The starting design was a 71-residue minibinder that laid two helices against its target, a Symplekin/Pta1 N-terminal domain-containing protein from Pentapetalae. All structures and binding changes described here were predicted by computation, and none was confirmed by measurement.

Target sequence: MAGAPSDQALSLLAAANNHGDLAVKMSSLKQAKDILLSIEPSLAAELFPYLVELHSSPETLVRKSLIDAIEEIGLKALEHSSVFMPVLLALLKDVEPSVARQSIVIGTNFFCSVLEELALQIYSIWLNHVL

Starting design: SRRGRLGGEEQREERERERELDKQVLLNAIRRIMRKIREVLRNRPLSGRLRRQLERLLRRLERAYPEIERQ

Structure prediction before any mutation:
């Protein structure tokens, strides 16, 4: 696809959500993450709703890769990272314990990195469920 | 796999190991958050509202840590 990087990332996120082959989902997510990291944070933020849909993926590997992507993208785009806190909250209840533990680690990284820039209210809700 | 080999006693041991992993992740997260809050309270000019919110959170974490550690 020779189009704009944001159009490329959208197509890749669609594949990560919808493709029948796990290997293609994983590759598409990795490539979409790389594009989202390379473009303007405000433009990347327009694509976050499609990224966060992956928390409902039936594949544990996709949900783990989502958490890693959320960390990288959210730390680069701290002012927009609040959209990720509800997703980390949902993943605390994941059926796979290692996903739930990973969500605690990543939520802690966000808390420690963005304490002054994000509304403490959102992080307090997350923290109440962690505790 | 380890799950394919679990009998009753092995299932109990695996659940205990998972609880210990959960406990250690949680304790580490609490330590990191407390350290960061103390750093911010010490080093940054804060509004009165934000300072009070952080102080309340720090006290809550200080109480929770030993309770979780004892579990």
């Amino acid at each position: 696809m020779a189009g704009a990087p944001s159009d490329q990332a959208l197509s890749l996120l669609a594949a990560a959500n919808n493709h029948g082959d796990l290997a293609v989902k994983m590759s598409s997510l990795k490539q979409a993450k790389d594009i989202l990291l390379s473009i303007e944070p405000s433009l990347a933020a327009e694509l976050f709703p499609y990224l966060v849909e992956l928390h409902s993926s039936p594949e544990t590997l996709v949900r783990k890769s989502l958490i890693d992507a959320i960390e990288e993208i959210g730390l680069k785009a701290l002012e927009h990272s609040s959209v990720f806190m509800p997703v980390l909250l949902a993943l605390l209840k994941d059926v796979e314990p290692s996903v739930a533990r990973q969500s605690i680690v990543i939520g802690t990284n966000f808390f420690c990195s963005v304490l002054e820039e994000l509304a403490l209210q959102i992080y307090s809700i997350w923290l109440n469920h962690v505790l | 796999s380890r799950r394919g080999r679990l009998g009753g006693e092995e299932q109990r041991e695996e659940r205990e190991r998972e609880r210990e992993l959960d406990k250690q992740v949680l304790l580490n997260a609490i330590r990191r958050i407390m350290r960061k809050i103390r750093e911010v309270l010490r080093n940054r000019p804060l509004s009165g509202r934000l300072r009070r919110q952080l102080e309340r959170l720090l006290r809550r974490l200080e109480r929770a840590y030993p309770e979780i550690e004892r579990q």

Binder residues are numbered 1 to 71, and every residue named with a higher number belongs to the target. On the binder's first helix, E18 and D22 formed salt bridges with R101, while V25, A29, I33 and K36 followed the target surface from I104 to C112. A loop led into the second helix, where L57, R60 and L61 met the target's C-terminal stretch, including L127, N128 and L131.

The first mutant carried L26→K, on the first helix, where the leucine had rested against the target's V130. Under this substitution, predicted affinity held about steady. The lysine kept the contact and added a hydrogen bond to the V130 backbone. Its long carbon chain probably stood in for leucine, but the extra bond brought no evident benefit, and the starting sequence remained the working design.

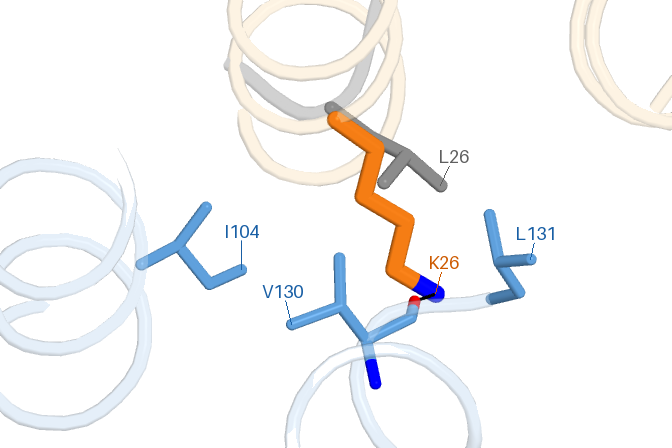
L26→K near the target's I104, V130 and L131, with the old side chain in gray, the new one in orange and target residues in blue. These views use one predicted model apiece and draw its polar contacts as dashes; a bond that most other predictions lack is treated as absent in the text.

Q53→E placed a negative charge on the second helix, where glutamine had only grazed the target's L120. This variant showed essentially no change in computed affinity and was not kept. The glutamate made no lasting contact, suggesting that the position contributed little to the interface.

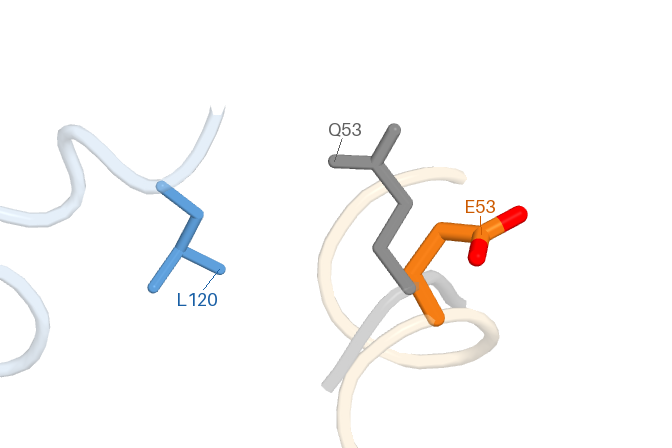
Q53→E beside the target's L120.

The next mutant combined G7→T, in a loop without stable target contacts, with D22→T, which removed a first-helix salt bridge to R101. Introducing the pair was predicted to raise binding, and both entered the working design. T7 still made no stable contact, whereas T22 hydrogen-bonded to R101 and lay against it. Threonine's hydroxyl and methyl groups may suit an arginine's charged tip and nonpolar stem, although neither substitution was tested alone.

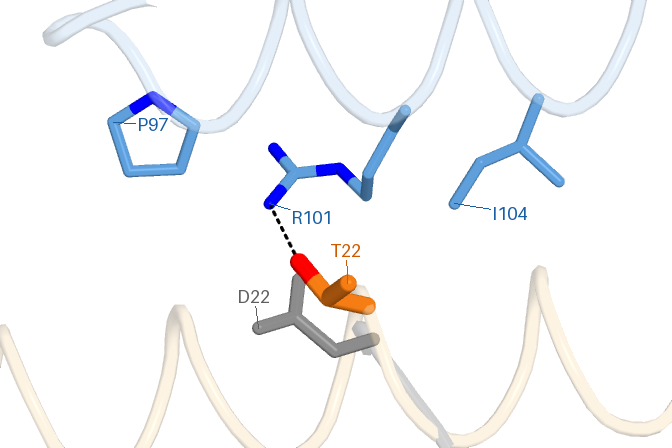
D22→T with the target's P97, R101 and I104.

L61→Y changed a second-helix leucine that, in the working design, touched the target's L127. The prediction marked it as affinity-enhancing, and it was carried forward. The tyrosine contacted both L127 and L131 and hydrogen-bonded to the L127 backbone. Elsewhere, I33 reached L127, and K36 gained contacts with F111 and the C112 backbone, though R44 lost a salt bridge to E116. A ring to cover the leucines and a hydroxyl to bond with the backbone probably accounted for the gain.

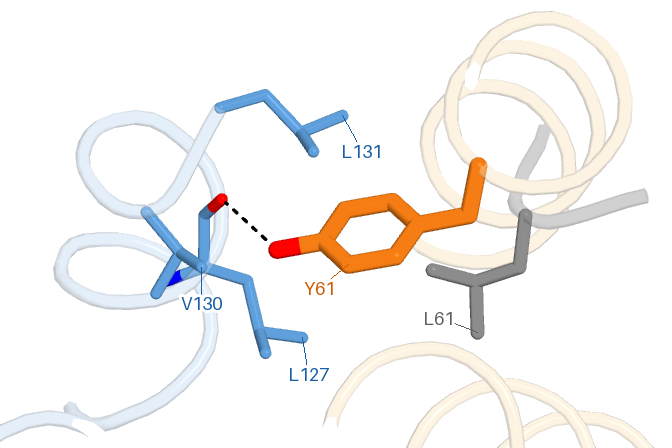
L61→Y with the target's L127, V130 and L131.

R44→L was then paired with L57→T. In the connecting loop, R44 had lain against the target's L115 and bonded to its backbone, while L57 on the second helix had touched S124, L127 and N128. Under these substitutions, predicted affinity fell sharply. The binder shifted, L44 settled against A119 and Y123, and T57 lost hold of the target. Either the missing hydrogen bond or the smaller, more polar side chain at 57 could have been responsible.

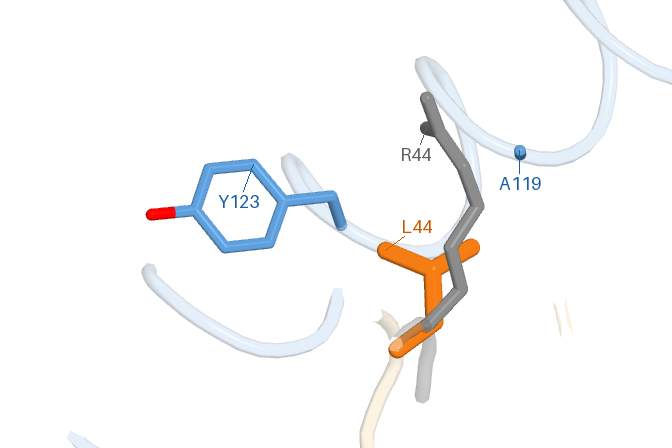
R44→L near the target's A119 and Y123, with the earlier binder superimposed on the new pose.

Y61→W enlarged the ring that had contacted L127 and L131 and removed the hydroxyl. The variant showed a large loss in computed affinity. Tryptophan found no stable contact, and the binder moved, breaking the I30–L131, I33–L127 and K36–F111 contacts. The site apparently could not accommodate the bulkier ring in tyrosine's place.

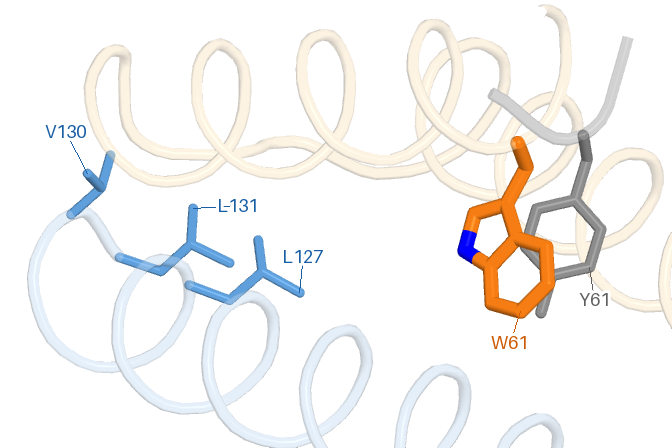
Y61→W with the target's L127, V130 and L131.

R60→I replaced the neighboring arginine, which had hydrogen-bonded to the target's N128 and leaned on L131. Introducing it was predicted to lower binding severely. Isoleucine held neither partner, and the binder slipped, losing those same contacts at I30, I33 and K36. A short, branched hydrocarbon presumably lacked both the reach and the polar tip needed here.

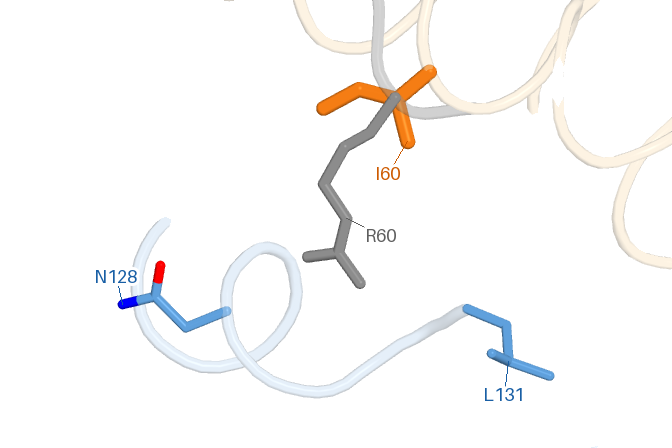
R60→I with the target's N128 and L131.

K36→V altered a first-helix lysine that had lain against F111 and C112 and hydrogen-bonded to the backbone of C112 and V114. It was predicted to be strongly affinity-reducing. Valine touched C112 and L115 in a displaced pose, but could make no side-chain hydrogen bonds. The lysine's amino group had probably anchored the binder where the target's helix gave way to a loop.

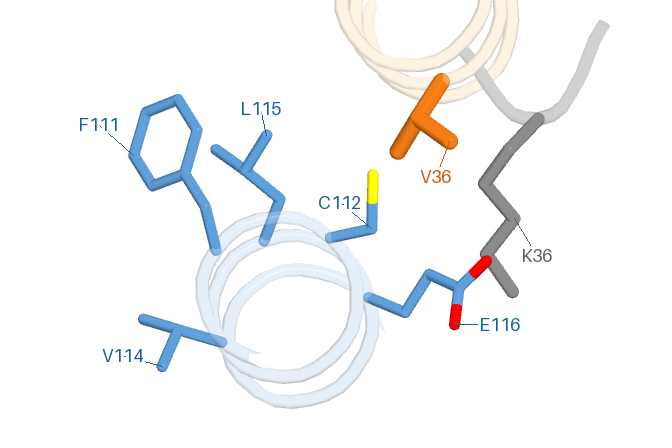
K36→V with the target's F111, C112, V114, L115 and E116.

Another mutant joined L21→W with L46→N. On the first helix, L21 had rested on the target's R101, while L46 in the loop had only brushed E117 and L120. Under this pair, modelled affinity dropped steeply. W21 still lay against R101, N46 made no stable contact, and K36 lost its links to F111 and V114. The local contacts did not explain so large a loss or identify which substitution caused it.

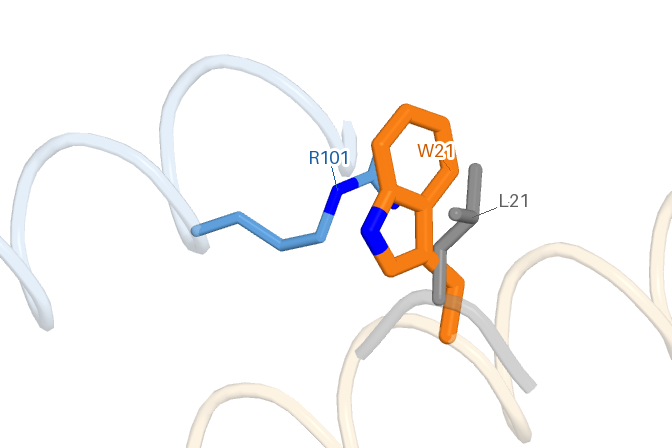
L21→W beside the target's R101.

V25→K put a positive charge on the first helix, where valine had nestled against the target's R101 and I104. This variant showed a large loss in predicted affinity. No reliable binding arrangement emerged, so its contacts were unknown. A long, charged side chain may have been crowded by I104 and repelled by R101.

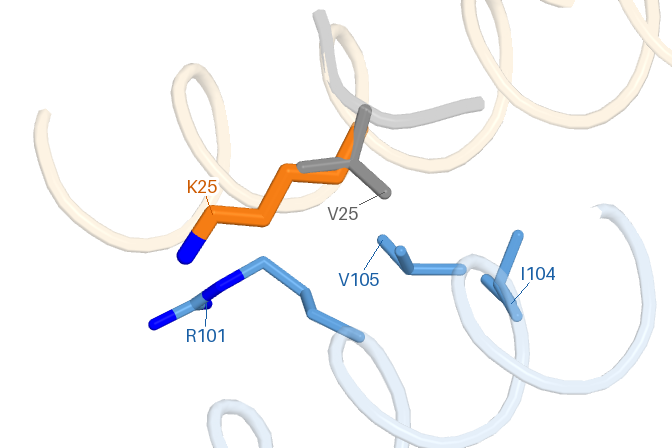
V25→K superimposed on the earlier design's pose, with the target's R101, I104 and V105.

R44→I and S47→N both changed the connecting loop, where R44 had bonded to the L115 backbone and S47 had bonded to E117 through both its side chain and backbone. Introducing them was predicted to lower binding greatly. The binder shifted, I44 met A119, L120 and Y123, and N47 made no lasting contact. As in the mutant containing R44→L, new nonpolar contacts apparently failed to make up for what was lost, but position 44 was never changed alone.

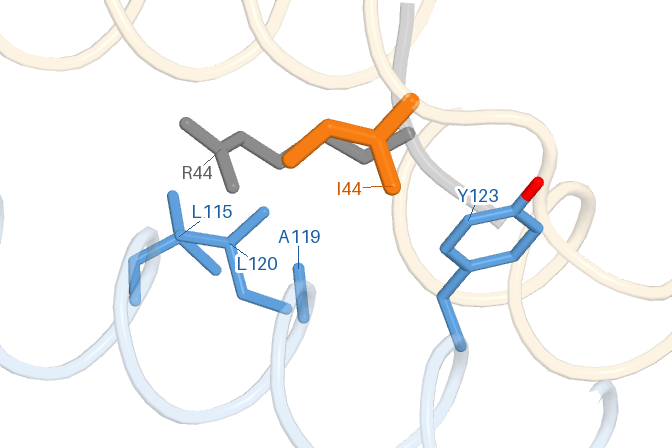
R44→I with the target's L115, A119, L120 and Y123.

A64→V enlarged a second-helix alanine that had sat against the target's L131. The prediction classed it as affinity-reducing, though less severely. Valine did not keep that contact, and I33 and K36 lost their hold on L127 and F111, respectively. The close approach to L131 probably favored a small side chain.

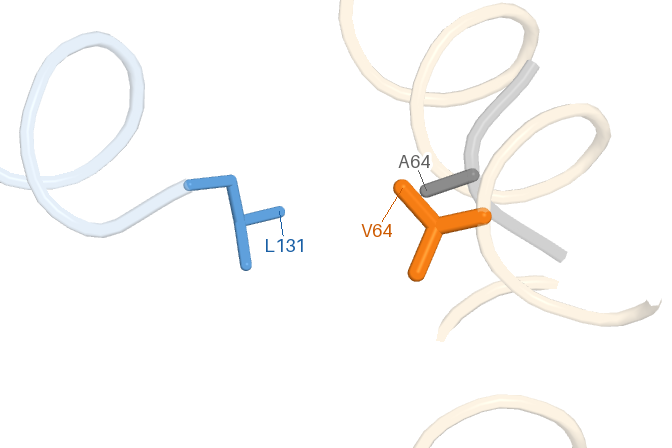
A64→V beside the target's L131.

L46→M was combined with L50→A. The loop residue L46 had been marginal to the interface, whereas L50 on the second helix had lain against E117 and Q121. Under these substitutions, computed affinity went down. Neither new residue held the target, the binder shifted, and K36 lost its backbone hydrogen bonds. Shortening L50 plausibly removed a support, although the methionine may also have contributed.

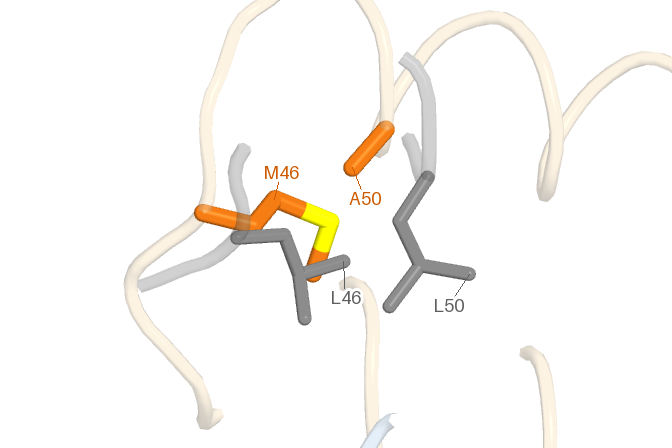
L50→A and L46→M, with the earlier binder superimposed on the new pose and no target residue close enough to be drawn.

L21→F and I33→F placed aromatic rings on the first helix, where L21 had touched R101 and I33 had fitted against T108, F111 and L127. The variant showed a large loss in modelled affinity. F21 stayed on R101, but in a shifted pose F33 met F111, C112, A119 and Y123. A ring at 33 may have been too bulky for the original fit. However, both mutants with a ring at 21 fared poorly, so that position could not be excluded.

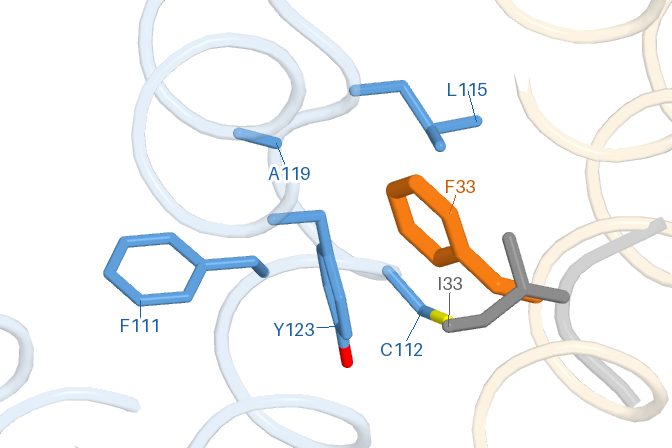
I33→F with the target's F111, C112, L115, A119 and Y123, the earlier binder superimposed on the new pose.

Y61→I exchanged the tyrosine, with its two leucine contacts and backbone hydrogen bond, for a branched aliphatic residue. Introducing it was predicted to lower binding, though less than tryptophan had. Isoleucine still touched L127 and L131 but could not form the hydrogen bond. Together with the leucine and tryptophan results, this suggested that the site rewarded tyrosine's particular shape and hydroxyl more than hydrophobicity alone.

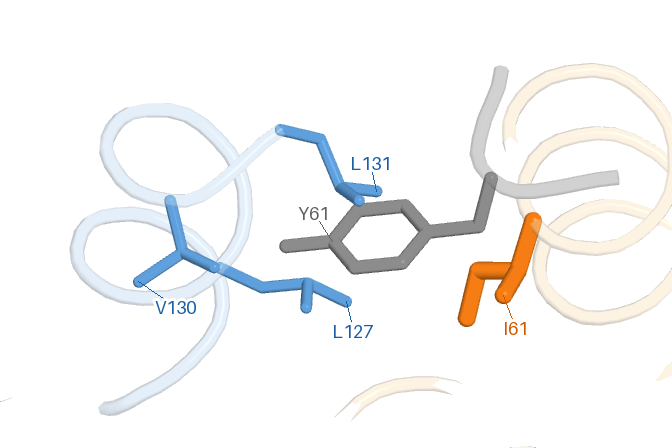
Y61→I with the target's L127, V130 and L131.

K36→L offered a longer hydrocarbon than valine in place of the lysine that had contacted F111 and bonded to the C112 and V114 backbone. It was predicted to be strongly affinity-reducing, and no dependable pose was obtained. Since both nonpolar replacements fared badly, the lysine's reach and amino group were probably what mattered.

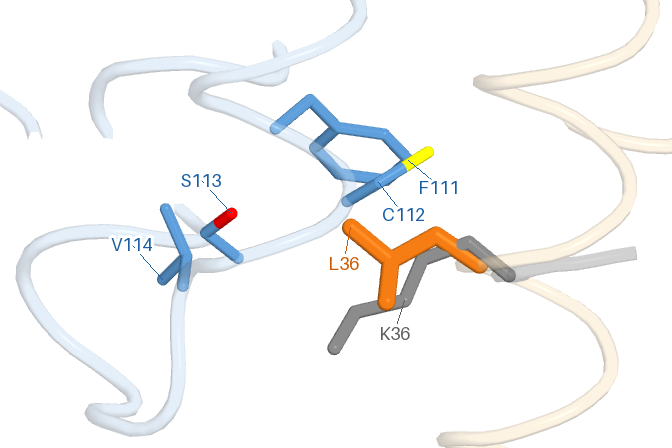
K36→L superimposed on the earlier design's pose, with the target's F111, C112, S113 and V114.

The best design overall thus carried G7→T, D22→T and L61→Y. It was predicted to bind far better than the starting design, and its interface was modelled with confidence.

Final design: SRRGRLTGEEQREERERERELTKQVLLNAIRRIMRKIREVLRNRPLSGRLRRQLERLLRRYERAYPEIERQ

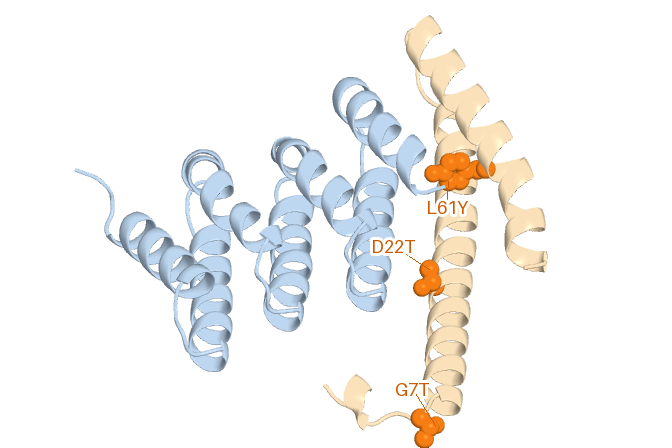
The final complex, with the target in pale blue, the binder in pale orange and the side chains that differ from the start as orange spheres.

For this target, the predictions favored close-fitting nonpolar contacts held in register by hydrogen bonds. The clearest preferences on the binder were lysine at 36 for the C112 and V114 backbone, arginine at 60 for N128, and tyrosine at 61 for L127 and L131. Compact nonpolar residues were favored at 25, against R101 and I104, and at 64, against L131. Paired substitutions gave weaker support for threonine at 22 (together with T7), aliphatic residues at 21, 33, 50 and 57, and the hydrogen-bonding R44 and S47 in the loop. Positions 26 and 53 tolerated the charged residues tried. The predictions disfavored replacing polar anchors with hydrocarbons, placing a positive charge at 25 beside the target's R101, and adding bulk where the fit was already close.